User: How does this minibinder sit on its target, an ArsR/SmtB family transcription factor from Rhodoblastus?

Target: MDVKGLDIDLIDSAADEACDLIKALAHPARLRIVCALSGRECNVTALAEAAEVPISTISRHLALLRKDRIVKTRRSRQTVFYSLSGANVGKFVSTLAETFCAAAPPERQRRKA

Starting binder: SPSLLKLFRGMTAEEFHAYVARNFAKMDPRERLRAAYWAILIMFYKRQNGEEPTEEDKEALRKLFKAIAKFA

Folding the sequences together gives this model.
């Protein structure tokens, strides 16, 4: 398999970090959370609704994802917003979304076509 | 060790799926993580090359994630 723009040796060198991400994301609740954050920012209530889990359940998983640097936060007044922590995590999650996320948002919503 | 990823690099996607099907019960947790990583790479690279991931690609990844989630 020949992959444009990616160095196979670099992929091998990143394998331990990628496997750590997989281990953190191999949980149904955490998968649903990152699916909801694919390409967007969400507050906790929206994440609980999108992931179809109680608020108490999603708060624990969000803390774990934040500690593992998979998600990041920003505050706006009394609301905390979550997003994926960077472009590499975003690409990884986008690929997972094709398998695990039944309702991934269309990438071309910005354009009326 | 990176030796398992070297083995996967010599495989087509179809050969990789057959390998996972044949060896799933024998894989230890680290081998499952490396196989899951490769399954993700196959899908990522197919998309980069304008190809659609197959249902076999997705099934391999689902199986590996389910196993990893059970023992994580």
């Amino acid at each position: 398999m020949d992959v444009k723009g990616l160095d196979i040796d670099l992929i091998d060198s990143a394998a331990d970090e990628a496997c750590d991400l997989i281990k953190a994301l191999a949980h149904p609740a955490r998968l649903r959370i990152v699916c909801a954050l694919s390409g967007r920012e969400c507050n906790v209530t929206a994440l609980a609704e999108a992931a179809e889990v109680p608020i108490s359940t999603i708060s624990r998983h969000l803390a774990l994802l934040r500690k593992d640097r998979i998600v990041k936060t920003r505050r706006s007044r009394q609301t905390v917003f979550y997003s994926l922590s960077g472009a590499n995590v975003g690409k990884f999650v986008s690929t997972l979304a094709e398998t695990f996320c039944a309702a991934a948002p269309p990438e071309r919503q910005r354009r009326k076509a | 060790s990176p030796s398992l990823l070297k083995l996967f690099r010599g495989m087509t996607a179809e050969e990789f799926h057959a390998y996972v099907a044949r060896n799933f019960a024998k894989m230890d947790p680290r081998e499952r993580l490396r196989a899951a990583y490769w399954a993700i790479l196959i899908m990522f690279y197919k998309r980069q090359n304008g190809e659609e991931p197959t249902e076999e690609d997705k099934e391999a990844l689902r199986k590996l994630f389910k196993a990893i989630a059970k023992f994580a």

Reply: Mainly through its third and fourth helices. On helix 3, binder Y37 and I40 lie against a largely hydrophobic target surface that includes I11, A18, I22 and F92, while binder R34 and R47 form salt bridges with target D16 and E98. On helix 4, binder F65 nestles among target I22, L25, L96 and F100. All structures and binding effects here are model predictions, and experiments might show something different.

User: What happens with Y37K and I40R in the binder?

Reply: A large predicted loss. Y37 hydrogen-bonds to the backbone of target I11, and I40 touches target I22, F92, T95 and L96. The variant has no reliable pose, probably because burying charges against this surface is costly.

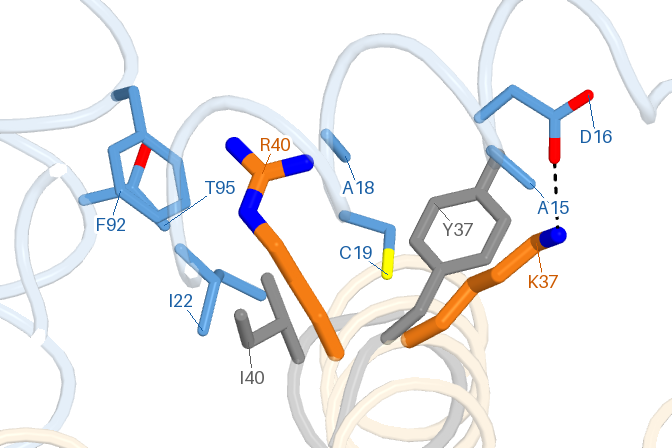
Y37K and I40R near target A18, I22 and F92, with old side chains gray, new ones orange and target residues blue. The close-ups each come from a single predicted structure, whose polar contacts are dashed; some don't hold up in repeat predictions, and the text doesn't count them.

User: And M43P with K58L?

Reply: The predicted loss is large. Binder M43 rests on target T95 and binder K58 on target T99, but the variant cannot be placed with confidence. Proline may disrupt helix 3, though its effect is not separated from the leucine's.

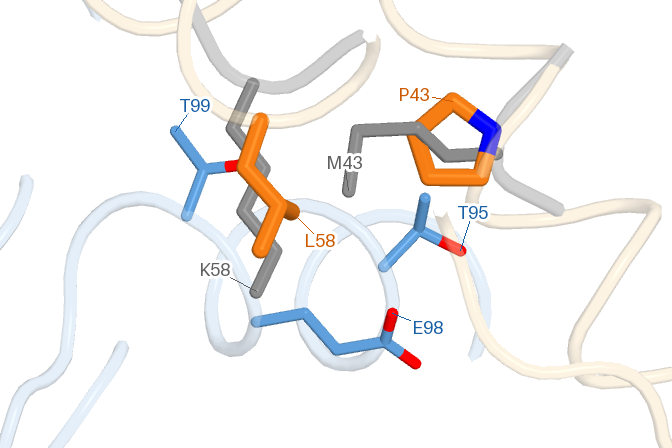
M43P and K58L overlaid on the starting pose, near target T95, E98 and T99.

User: What about R9W with R34L?

Reply: This brings a predicted gain and becomes the baseline. In binder helix 1, W9 keeps the arginine's contact with target I8 and adds a hydrogen bond to target L6's backbone. Binder L34 still touches target C19 but gives up the salt bridge to target D16, while binder R47 gains a hydrogen bond to target S94. Either substitution could be responsible.

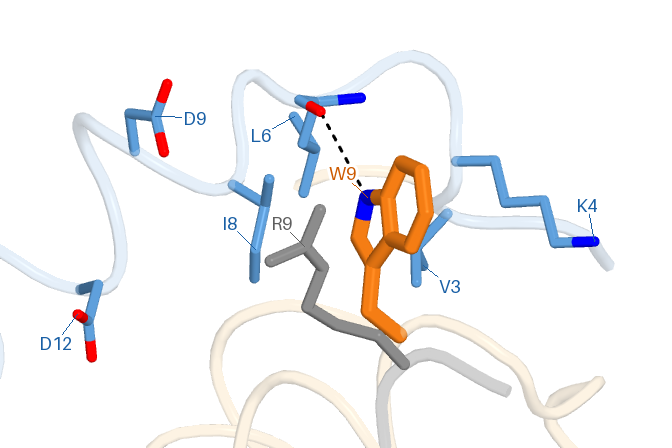
R9W beside target K4, L6 and I8.

User: What does K26R do?

Reply: The prediction is essentially unchanged, so the baseline stays. Neither side chain at this helix 2 position makes lasting contact with the target. The bond between binder R47 and target S94 disappears at no evident cost.

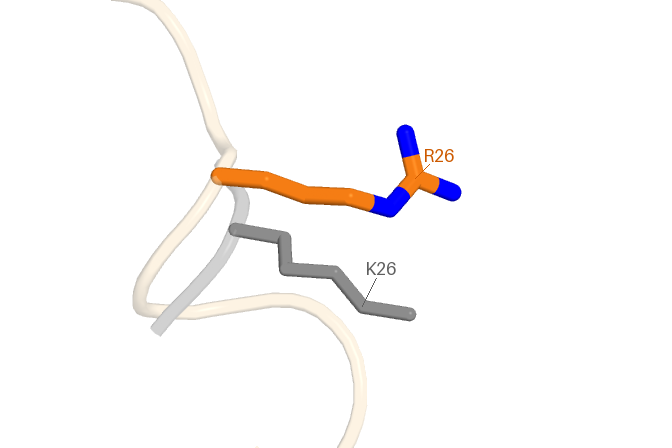
K26R, with no target residue close enough to be drawn.

User: And F44Q?

Reply: A predicted gain, carried forward into the baseline. Binder F44 leans against target K91, whereas glutamine hydrogen-bonds to that residue's backbone, suggesting that a polar group suits this spot. Binder T12 and E14 also pick up target M1, and binder Y37 reaches target F92. Other contacts lapse, including binder F65 with target L31, so the benefit may reflect a broader adjustment.

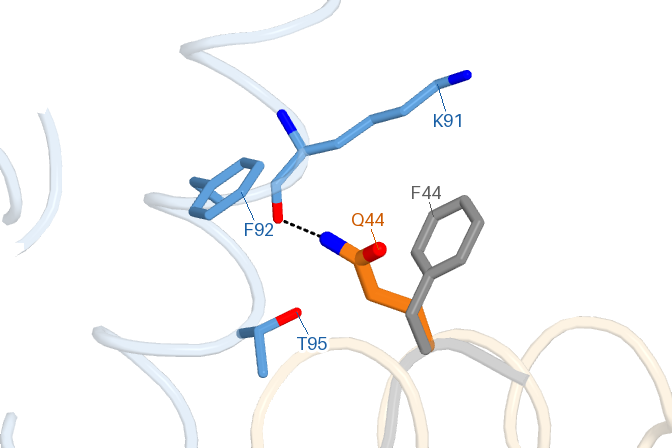
F44Q near target K91, F92 and T95.

User: How do Y37D and E52W fare?

Reply: They give a large predicted loss, with no dependable pose. Replacing binder loop residue E52 removes a negative charge near target E98. However, aspartate at binder 37 trades a ring spanning target I11, A15, A18, I22 and F92 for a short, charged group. That is the likelier cause, although this pair cannot establish it.

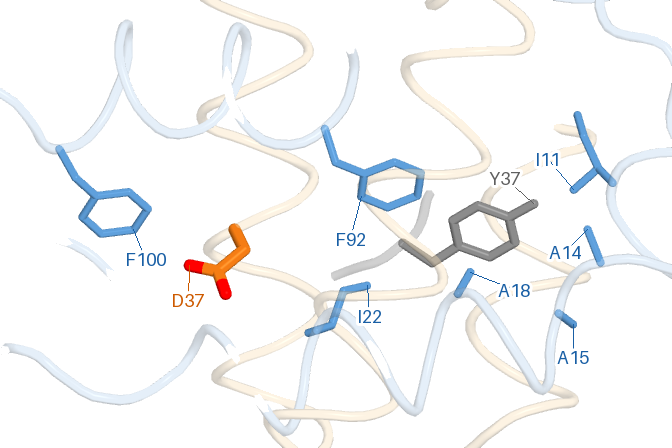
Y37D overlaid on the baseline pose, near target I11, A18, I22 and F92.

User: What about W9Y?

Reply: No appreciable predicted change, and W9 stays. Tyrosine keeps the contacts with target K4 and I8, and its backbone hydrogen bond goes to target K4 instead of L6. Either polar aromatic seems to fit. Binder Q44 loses its bond to target K91, so that bond alone may not explain the F44Q gain.

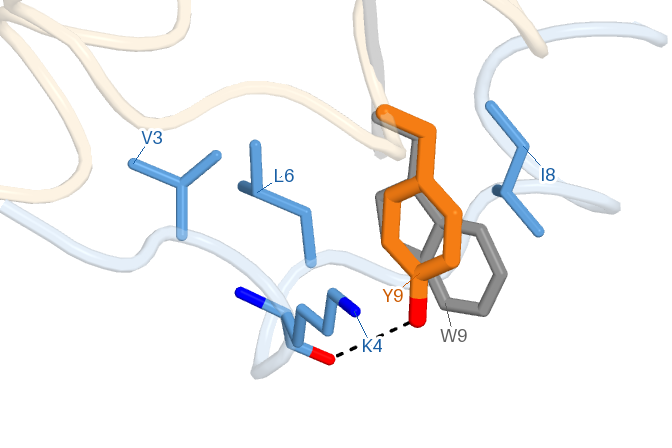
W9Y beside target V3, K4, L6 and I8.

User: And L33M with I68E?

Reply: The pair produces a predicted loss. In binder helix 3, M33 keeps target C19 and K23 but loses leucine's contact with target I22. In helix 4, E68 only grazes target A26, which isoleucine rests against. Both thin the hydrophobic contact, so either could contribute.

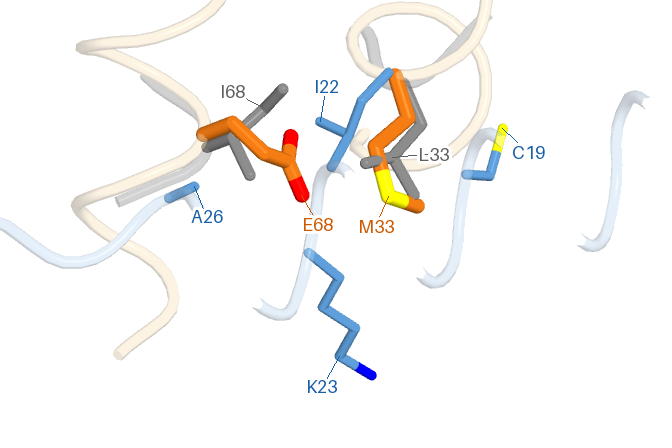
L33M and I68E near target C19, I22, K23 and A26.

User: What does E52Q do?

Reply: It is neutral in the predictions and is not kept. Glutamine removes the like-charge pairing with target E98 but makes no persistent contact of its own. Any repulsion from this binder loop therefore seems minor.

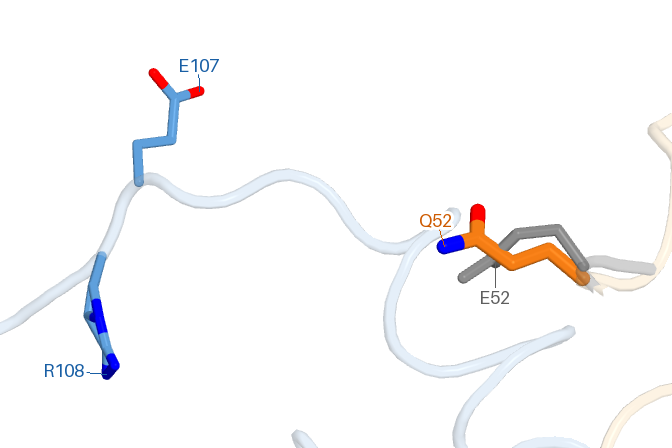
E52Q near target E107 and R108.

User: How about K46L with R62P?

Reply: That is a predicted loss. Binder L46 touches target M1 as the lysine does. Binder P62 stays against target T99 and F100 but lacks arginine's hydrogen bond to the T99 backbone, and proline may strain helix 4. Binder Q44 gains a bond to target T95, while binder W38 loses target I8. The cost cannot be assigned to one substitution.

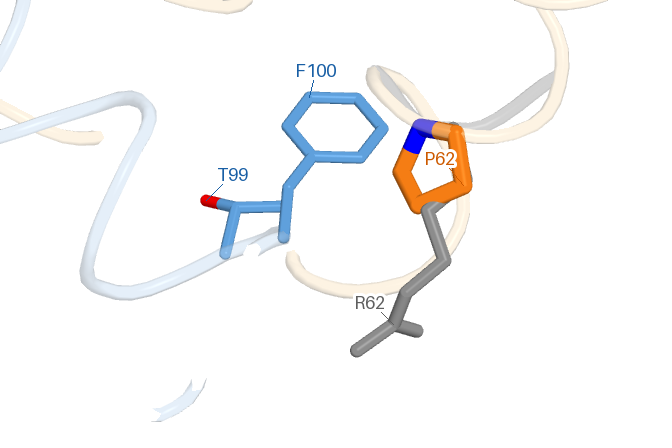
R62P beside target T99 and F100.

User: And L61F?

Reply: A predicted loss follows. Binder L61 contacts target T99 and F100, and phenylalanine adds target L96. Yet binder K58 loses target E98, and binder W38 loses target I8. The bigger ring may nudge the binder out of its fit, so an added contact need not help.

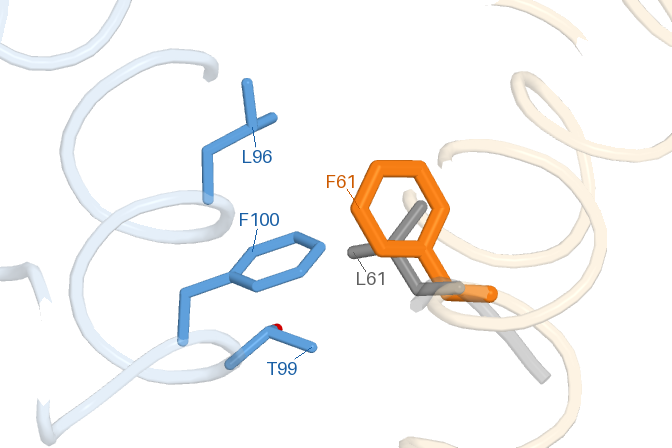
L61F against target L96, T99 and F100.

User: What happens with Y37W and R62I?

Reply: Together they incur a predicted loss. Binder W37 gains target A14 but loses target F92 and the hydrogen bond to target I11's backbone. Binder I62 keeps touching target T99 and F100 without bonding to the T99 backbone. Each sacrifices a hydrogen bond, and either may matter.

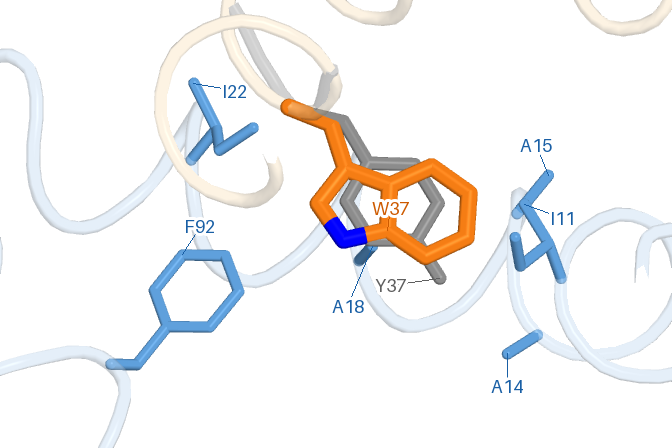
Y37W among target I11, A14, A15, A18, I22 and F92.

User: And S3G?

Reply: The prediction holds level, leaving the baseline as it is. This position lies in a loop at the binder's N-terminus, where neither serine nor glycine steadily engages the target.

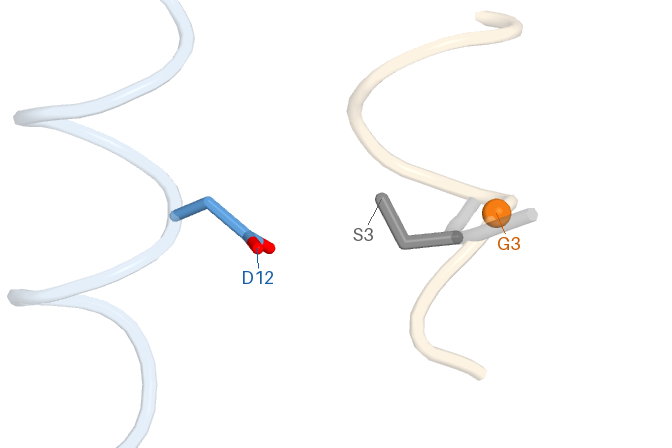
S3G near target D12.

User: What about Y37F?

Reply: Removing just the hydroxyl causes a predicted loss. Binder F37 still meets target A18, I22 and F92, but loses the hydrogen bond to target I11's backbone and the contacts with target I11 and A15. The hydroxyl appears to anchor the ring across this surface, consistent with the losses in the paired variants carrying lysine, aspartate or tryptophan here.

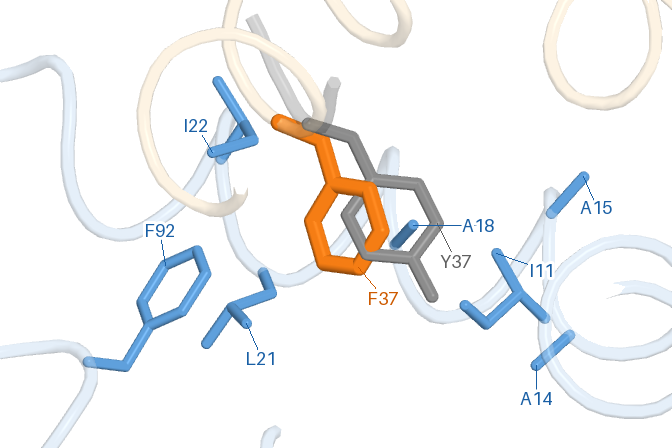
Y37F among target I11, A15, A18, I22 and F92.

User: How does W38L do?

Reply: It comes out as a predicted loss. In binder helix 3, W38 spans target V3, L6, I8 and I11, while leucine reaches only V3. Binder W9 and E14 also lose their bonds to the backbone of target L6 and M1, respectively. The broad ring probably helps hold the target's N-terminal segment in place.

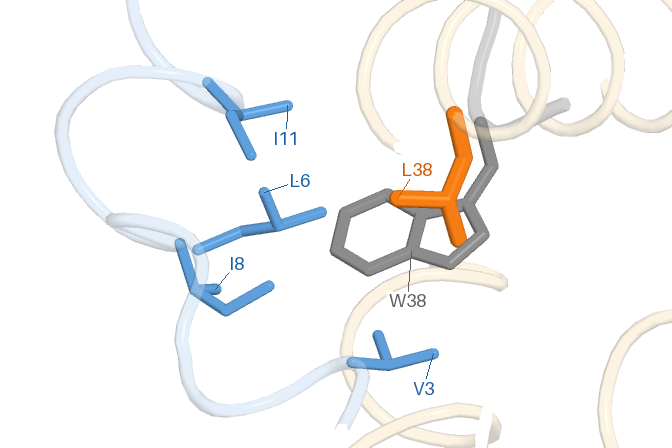
W38L near target V3, L6, I8 and I11.

User: And E14K with L33Y?

Reply: The result is a predicted loss. In binder helix 2, K14 drops glutamate's hydrogen bond to target M1's backbone and finds no stable partner. Binder Y33 retains target C19 and K23 but misses target I22, as M33 does, and binder I40 loses I22 too. Leucine may fit best there, though both of its replacements come with another substitution.

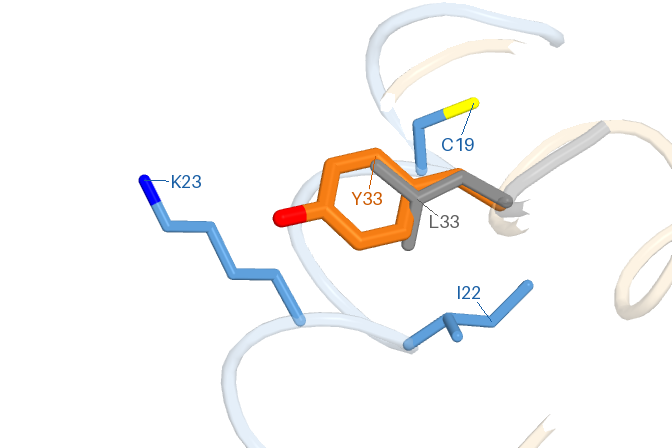
L33Y beside target C19, I22 and K23.

User: What about K6M with E14Y?

Reply: Here the predicted loss is large. In binder helix 1, K6 brushes target I8, whereas M6 brushes target I11. Binder Y14 loses the bond to target M1. The binder shifts, and its W9 lets go of target L6 and I8. A weaker hold on the target's N-terminal segment may explain this, but neither substitution is isolated.

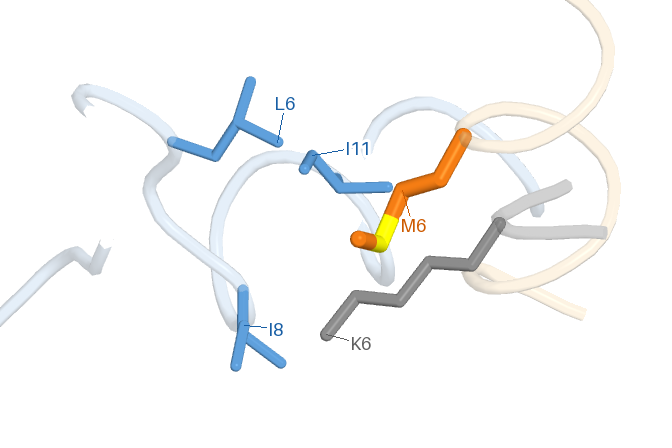
K6M near target L6, I8 and I11.

User: Which design comes out best overall?

Reply: The one carrying R9W, R34L and F44Q, which shows a large predicted gain over the start and a confidently modelled interface.

Final binder: SPSLLKLFWGMTAEEFHAYVARNFAKMDPRERLLAAYWAILIMQYKRQNGEEPTEEDKEALRKLFKAIAKFA

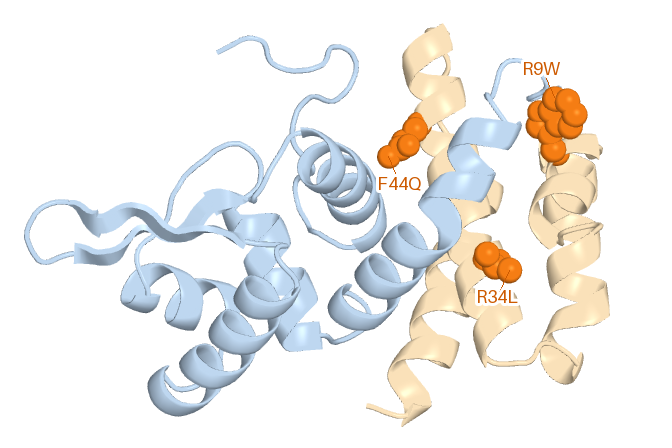
The final complex, with the target pale blue, the binder pale orange and side chains that differ from the start as orange spheres.

User: What does this target want from a binder?

Reply: The predictions favor hydrophobic coverage with well-placed hydrogen bonds to the target's backbone. The clearest preferences are tyrosine at binder 37, bonding to target I11, and tryptophan at binder 38, covering the target's nonpolar N-terminal residues. Glutamine is favored over phenylalanine at binder 44, and leucine over phenylalanine at 61. Tryptophan or tyrosine suits binder 9, although the W9 gain is shared with L34.

Binder L33, I40, F65 and I68 supply the hydrophobic contact around target I22 and A26, and binder E14 and R62 bond to the backbone of target M1 and T99. Their individual importance is less certain, since F65 is never varied and the others change only in pairs. Binder positions 3, 26 and 52 tolerate the substitutions tried.

The predictions argue against charges on the hydrophobic face, prolines within the contacting helices, and substitutions that give up the tyrosine hydroxyl at binder 37 or the broad ring at 38.